# Substitutions in a nanobody directed at a Rhodobacterales cupin domain protein

The starting design is a 118-residue nanobody (VHH), modelled against a patch of strands and loops on a cupin domain protein from Rhodobacterales. All structures and changes in binding described here are predictions, not measurements.

Target sequence: MPYPDFITAFPSIDVPFPDDVVQTAVVKSEHGLVAFFTFPKDMELPTHAHGAQWGTVVEGEIELTIGGETKIYKAGDSYSIPAGVEHGALIKAGTRVIDAFEEADRYALKG

Starting design: QVQLVESGGGMVQPGGSLRLSCAASGFTVIDYLMSWVRRAPGKGPEWVSTITPRGSIINYADSVKGRFTISRDNAKNTLYLQMNSLKPEDTALYYCAADENFGPEIHWGQGTQVTVSS

Here is the predicted structure of the unmutated complex.
Amino acid sequence: MPYPDFITAFPSIDVPFPDDVVQTAVVKSEHGLVAFFTFPKDMELPTHAHGAQWGTVVEGEIELTIGGETKIYKAGDSYSIPAGVEHGALIKAGTRVIDAFEEADRYALKG
Amino acid sequence: QVQLVESGGGMVQPGGSLRLSCAASGFTVIDYLMSWVRRAPGKGPEWVSTITPRGSIINYADSVKGRFTISRDNAKNTLYLQMNSLKPEDTALYYCAADENFGPEIHWGQGTQVTVSS
């Protein structure tokens, strides 16, 4: 089930990818950022690190490697990534996640 | 100094082939989503293809599927685009881009011109 219209109306991340590769919707404040992701196609996210992140799988499946430990997360599962810990992901097509970041400027937004 | 430099563009007749290269310096491409994006005269940017860090997942725009092949050589810090069966519609300035995880900083090259005409 896709996100409702009032969520998809939030600003999207400024990236060169079309909507059939990744769809984004972002709410931010001075204290942090929440991003709603939809991945219509398989995706590999590079290993990287930043401030603390929490996330949950709404639909689908991700294989998330955190600090060298790999686990599979499915709908209803959540993950917590401490600040500075390297992580990367393999994302199955059809996956939706919600990620929260302590860094309010984690993403540059369109418009 | 972070830099991406494209090369390999030129003029070619319809049905011809070109191979574009994008060399990175000041950072290593191994942890980046690498993409080709093109801009035709009078048009906005059009995404062409993306290849994931290990090359395990590759996506193409429908307009180039079966004709273009994206590849990466992480040891040489270089991205490639093999373009076969070129059409006049492929005429554009071709840019490479390196994206770690949807920004916020996306590295862009200056572009290399591809012109397909009789």

Numbering runs sequentially along each chain and follows no antibody scheme. The binder's CDR2 gathers around target E44, a strand residue that hydrogen bonds with binder T52, R54 and S56. In CDR3, F102 lies among the hydrophobic target residues V15, F17, V22, F37, F39, L45 and Y107, while its neighbours N101 and G103 make backbone hydrogen bonds to target R106. Binder L33 and T50 rest on target F17, and framework residues W47 and W108 cover the surrounding target loop.

Each variant is made from, and compared with, the working design, meaning the best design up to that point. All substitutions are in the binder.

## 1. Variant E100H

E100H is best thought of as neutral for predicted binding. In CDR3, the glutamate lies against target H48, and histidine keeps that contact while also reaching target P46. Neither the added contact nor the loss of negative charge appears to matter much, and the working design keeps E100.

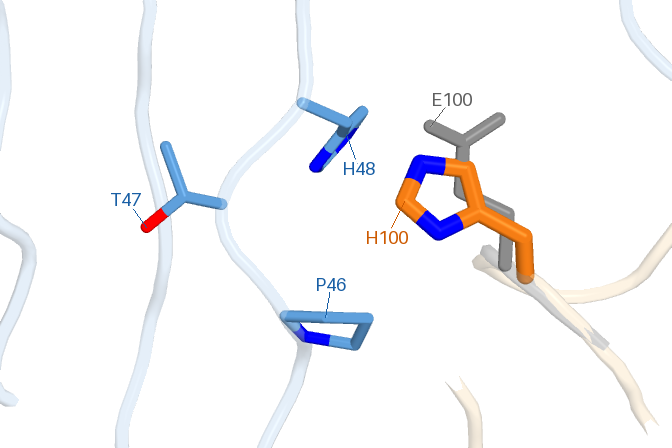
E100H near target P46, T47 and H48, with the old side chain in gray, the new one in orange and target residues in blue. Here and below, any dashes link polar atoms that lie close in one sampled model; a bond that most other predictions lack is treated as absent in the text.

## 2. Variant S35L and F102I

The computed verdict on S35L with F102I is much weaker binding. In the working design, S35 in CDR1 only grazes target F17, whereas F102 sits in the target's hydrophobic cluster. The variant cannot be placed reliably on the target. Isoleucine may fill the space less well than an aromatic ring, or leucine may crowd position 35, and the pair does not separate these effects.

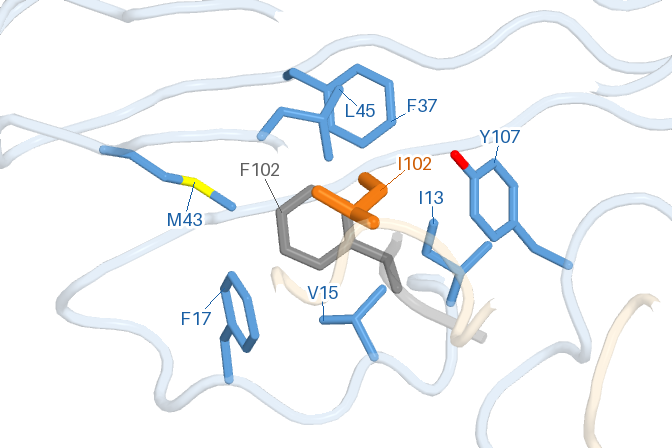
F102I with target I13, V15, F17, F37, M43, L45 and Y107.

## 3. Variant P53L

P53L is predicted to make little difference. Like proline, leucine at this CDR2 position lies against target E44 and P46. It adds a backbone hydrogen bond to target E44, while binder D99 loses contact with target F17. These changes may offset each other, and the substitution is not kept.

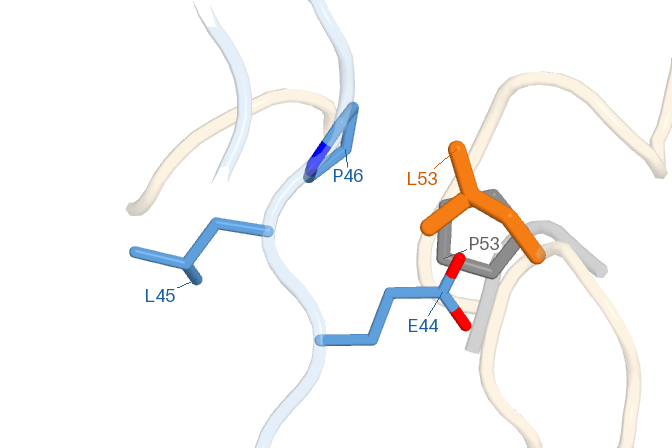
P53L beside target E44, L45 and P46.

## 4. Variant I57V and I106G

For the variant carrying I57V and I106G, predicted affinity falls far below that of the working design. I57 in CDR2 ordinarily lies along target D42, M43 and E44, and I106 in CDR3 covers target V15. Both substitutions remove hydrophobic surface, and glycine also makes the backbone more flexible. No dependable binding geometry emerges, and the loss cannot be assigned to either alone.

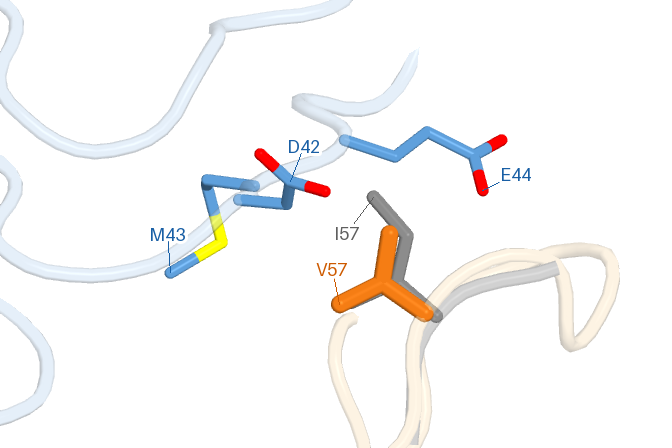
I57V with target D42, M43 and E44.

## 5. Variant S56K and G103W

With S56K and G103W in place, the binder is expected to underperform the working design by a wide margin. Beforehand, S56 hydrogen bonds to target E44 and G103 makes a backbone hydrogen bond to target R106. Afterward, the binder's placement is too uncertain to give contacts. Lysine could in principle pair with the glutamate, so the bulky tryptophan is the more plausible cause, though it is not tested alone.

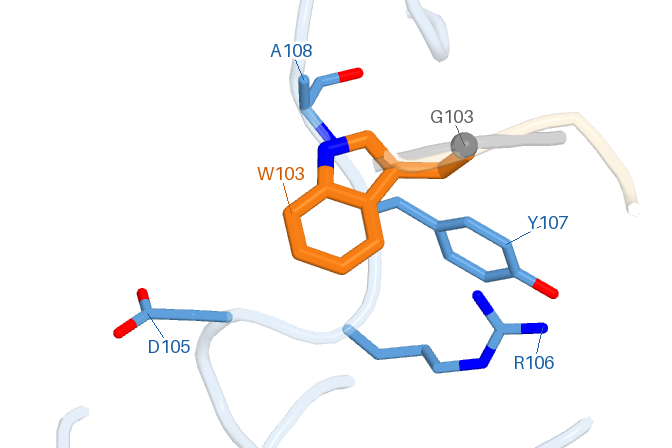
G103W with target D105, R106, Y107 and A108.

## 6. Variant E100K and N101G

Taking the working design as the baseline, E100K with N101G raises predicted affinity. Lysine maintains the contact at position 100 with target H48. Glycine gives up the asparagine's packing on target H48 and its side-chain hydrogen bonds to target H48 and R106, but retains the backbone bond to R106. Binder L33 and D99 also ease away from target F17.

Lost contacts do not explain a gain. Glycine may relax the loop, or lysine may suit a target that is acidic overall. Both substitutions enter the working design.

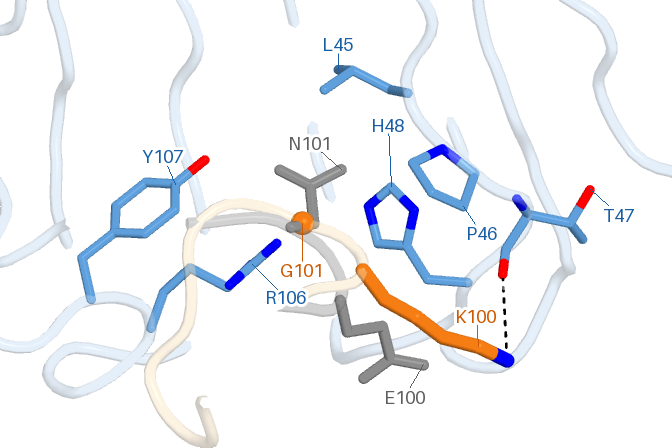
E100K and N101G among target L45, P46, T47, H48, R106 and Y107.

## 7. Variant D31W and P104M

D31W with P104M amounts to a large downgrade in modelled binding. Both original residues are marginal to the interface. The new CDR1 tryptophan reaches target T47, and the CDR3 methionine meets target H48, H50 and R106. Binder L33 and D99 gain contacts too, but G101 loses its backbone bond to target R106, and F102 loses target V15 and V22. The added peripheral packing seems to come at the cost of seating CDR3.

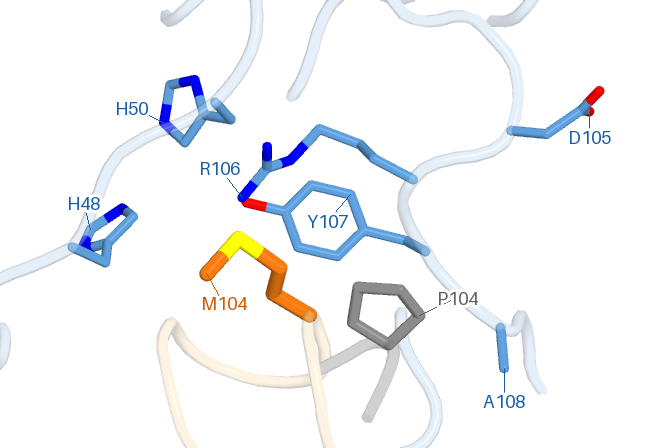
P104M near target H48, H50, D105, R106, Y107 and A108.

## 8. Variant L33W

For L33W, the verdict is sharply worsened predicted binding. The CDR1 leucine contacts target M43 and P46. Tryptophan keeps these, extends to target F17, E44 and L45, and hydrogen bonds to the E44 backbone. The contacts alone would suggest the opposite outcome, so the large ring may be accommodated only with strain.

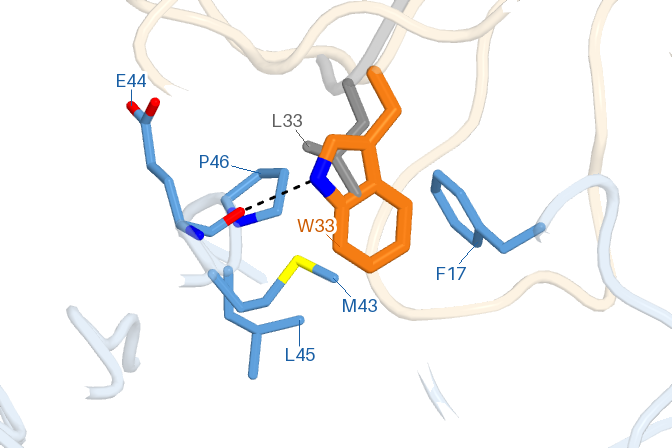
L33W against target F17, M43, E44, L45 and P46.

## 9. Variant I106D

I106D is predicted to be a major setback. Isoleucine gives target V15 a nonpolar partner, whereas the aspartate variant yields no trustworthy model of the complex. Burying a carboxylate against valine is generally costly. Together with variant 4, this suggests that position 106 needs a hydrophobic side chain.

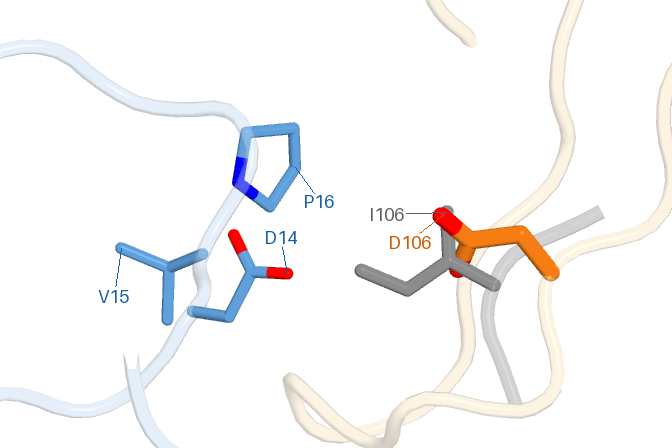
I106D with target D14, V15 and P16.

## 10. Variant D99P

In variant D99P, computed affinity decreases relative to the working design. The CDR3 aspartate only brushes target F17 and P46, while proline packs against F17. Binder L33 gains contact with target F17, as do binder S56 and I57 with target E44. However, G101 loses its backbone bond to target R106 and F102 loses target V15. As in variant 7, CDR3 appears to shift, here perhaps because proline restricts the backbone.

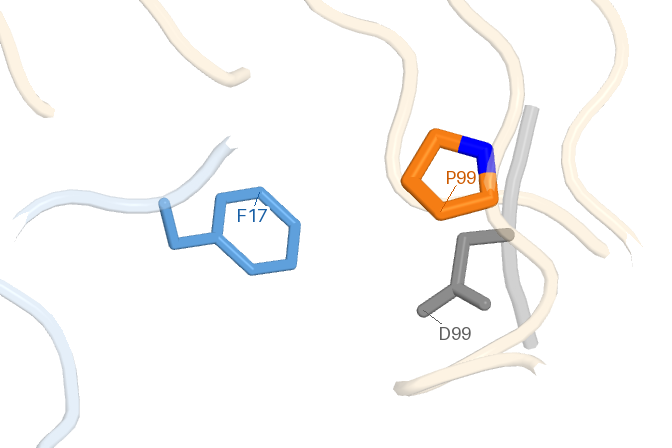
D99P beside target F17.

## 11. Variant G103D

Carrying G103D, the binder is predicted to fall far short of the working design. Aspartate forms a salt bridge with target R106 in place of glycine's backbone hydrogen bond, and binder P104 gains contact with target Y107. An ion pair apparently cannot replace the close backbone approach that glycine allows, an inference that also fits variant 5.

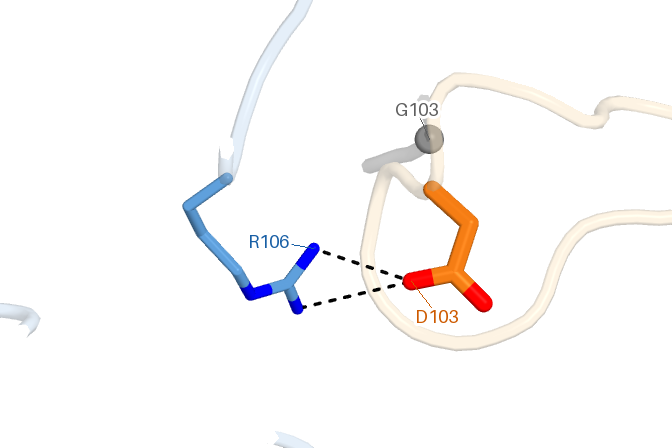
G103D beside target R106.

## 12. Variant P53G

Relative to the working design, P53G increases expected affinity. Proline's packing on target E44 and P46 dwindles to a glancing contact with E44. Elsewhere, binder V37 meets target P16, binder W47 meets target F17, and binder N59 hydrogen bonds to the backbone of target D42. Since leucine was neutral here, the benefit may come from glycine's small size or backbone freedom, beyond simply removing proline. P53G is carried forward.

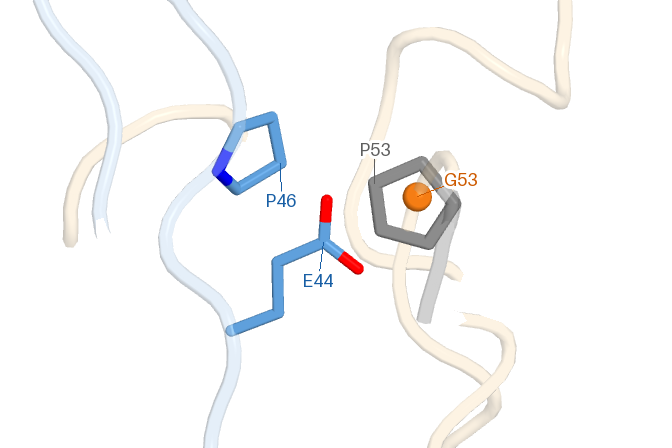
P53G near target E44 and P46.

## 13. Variant G55V

G55V can be read as an upgrade to predicted binding. Valine preserves this CDR2 position's backbone hydrogen bond to target E44 and adds packing on target E44 and L90. Binder S56 gains a backbone bond to E44 as well, although binder V37, W47 and N59 lose contact with target P16, F17 and K41, respectively. Valine plausibly covers nonpolar strand surface that glycine leaves open, and it joins the working design.

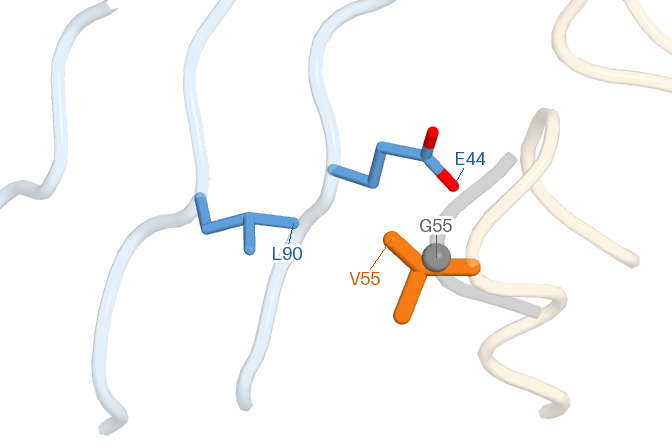
G55V against target E44 and L90.

## 14. Variant T50P

The modelled verdict on T50P is greatly worsened binding. Both threonine and proline contact target F17, and binder F102 gains target M43, but binder S56 loses its backbone bond to target E44. These modest changes hardly account for so large a drop. Proline lacks an amide hydrogen and may distort the strand leading into the CDR2 loop.

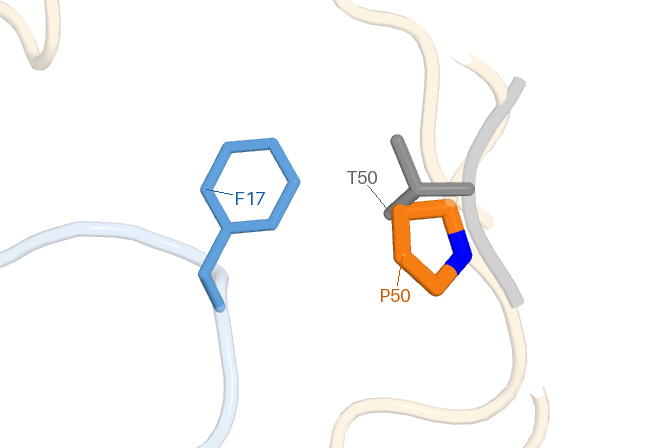
T50P beside target F17.

## 15. Variant L33V

L33V is expected to leave binding about level. Leucine now contacts target F17 and P46, and valine keeps both while adding target M43. Binder F102 also reaches target M43, whereas binder T50 loses target F17. Position 33 seems to tolerate a smaller aliphatic residue far better than tryptophan. The working design retains L33.

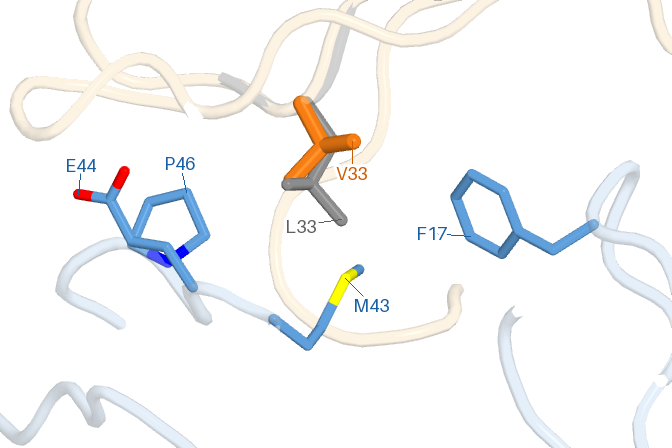
L33V among target F17, M43, E44 and P46.

## 16. Variant K100W and G101M

In the variant with K100W and G101M, predicted affinity drops steeply from that of the working design. Lysine only skims target P46, T47 and H48, while tryptophan packs against H48. Methionine keeps the backbone bond to target R106 and adds contact with target L45, P46 and H48.

In CDR2, T52 trades its packing and hydrogen bond with target E44 for a bond to that residue's backbone, and G53 loses its own bond to E44. Binder N59 gains contacts with target K41 and D42. Extra bulk in CDR3 may thus displace CDR2, though neither substitution is isolated.

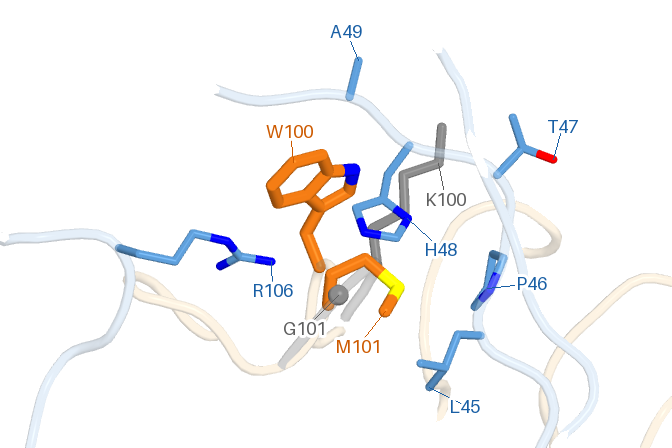
K100W and G101M near target L45, P46, T47, H48, A49 and R106.

## Final design and target preferences

The best design is variant 13, which carries P53G, G55V, E100K and N101G. It is predicted to bind far better than the starting design, and its interface is modelled with confidence.

Final design: QVQLVESGGGMVQPGGSLRLSCAASGFTVIDYLMSWVRRAPGKGPEWVSTITGRVSIINYADSVKGRFTISRDNAKNTLYLQMNSLKPEDTALYYCAADKGFGPEIHWGQGTQVTVSS

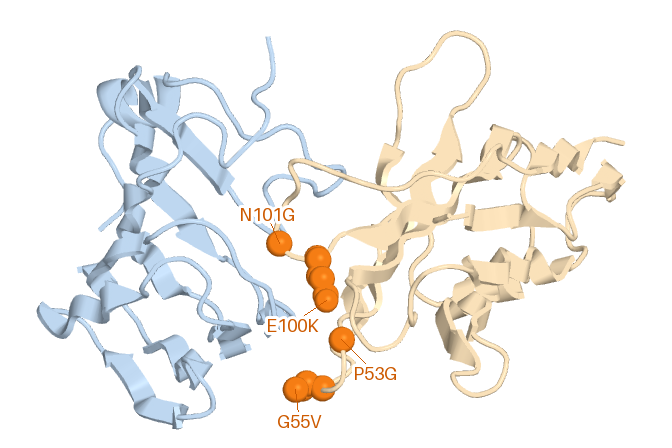
The whole final complex, with the target in pale blue, the binder in pale orange and side chains that differ from the start as orange spheres.

The predictions favor a binder that covers the target's hydrophobic surface and brings its loop backbones close to target E44 and R106. Aromatic F102 occupies the cluster around target F17, F37 and L45, although it is never changed alone. It is supported by hydrophobic I106 on target V15, by leucine or valine at binder position 33, and by T50 and the framework tryptophans W47 and W108.

In CDR2, the favored arrangement hydrogen bonds to target E44 from positions 52 through 56, with glycine at 53 and a valine at 55 that reaches target L90. In CDR3, it has glycines at 101 and 103 bonded to target R106, the former favored jointly with lysine at 100.

The predictions argue against tryptophan at binder position 33, proline at 50 or 99, and aspartate at 103 or 106. Paired substitutions that add bulk around F102 also fare poorly. Extra contacts are an unreliable guide on this target, especially when they cost backbone hydrogen bonds to E44 or R106.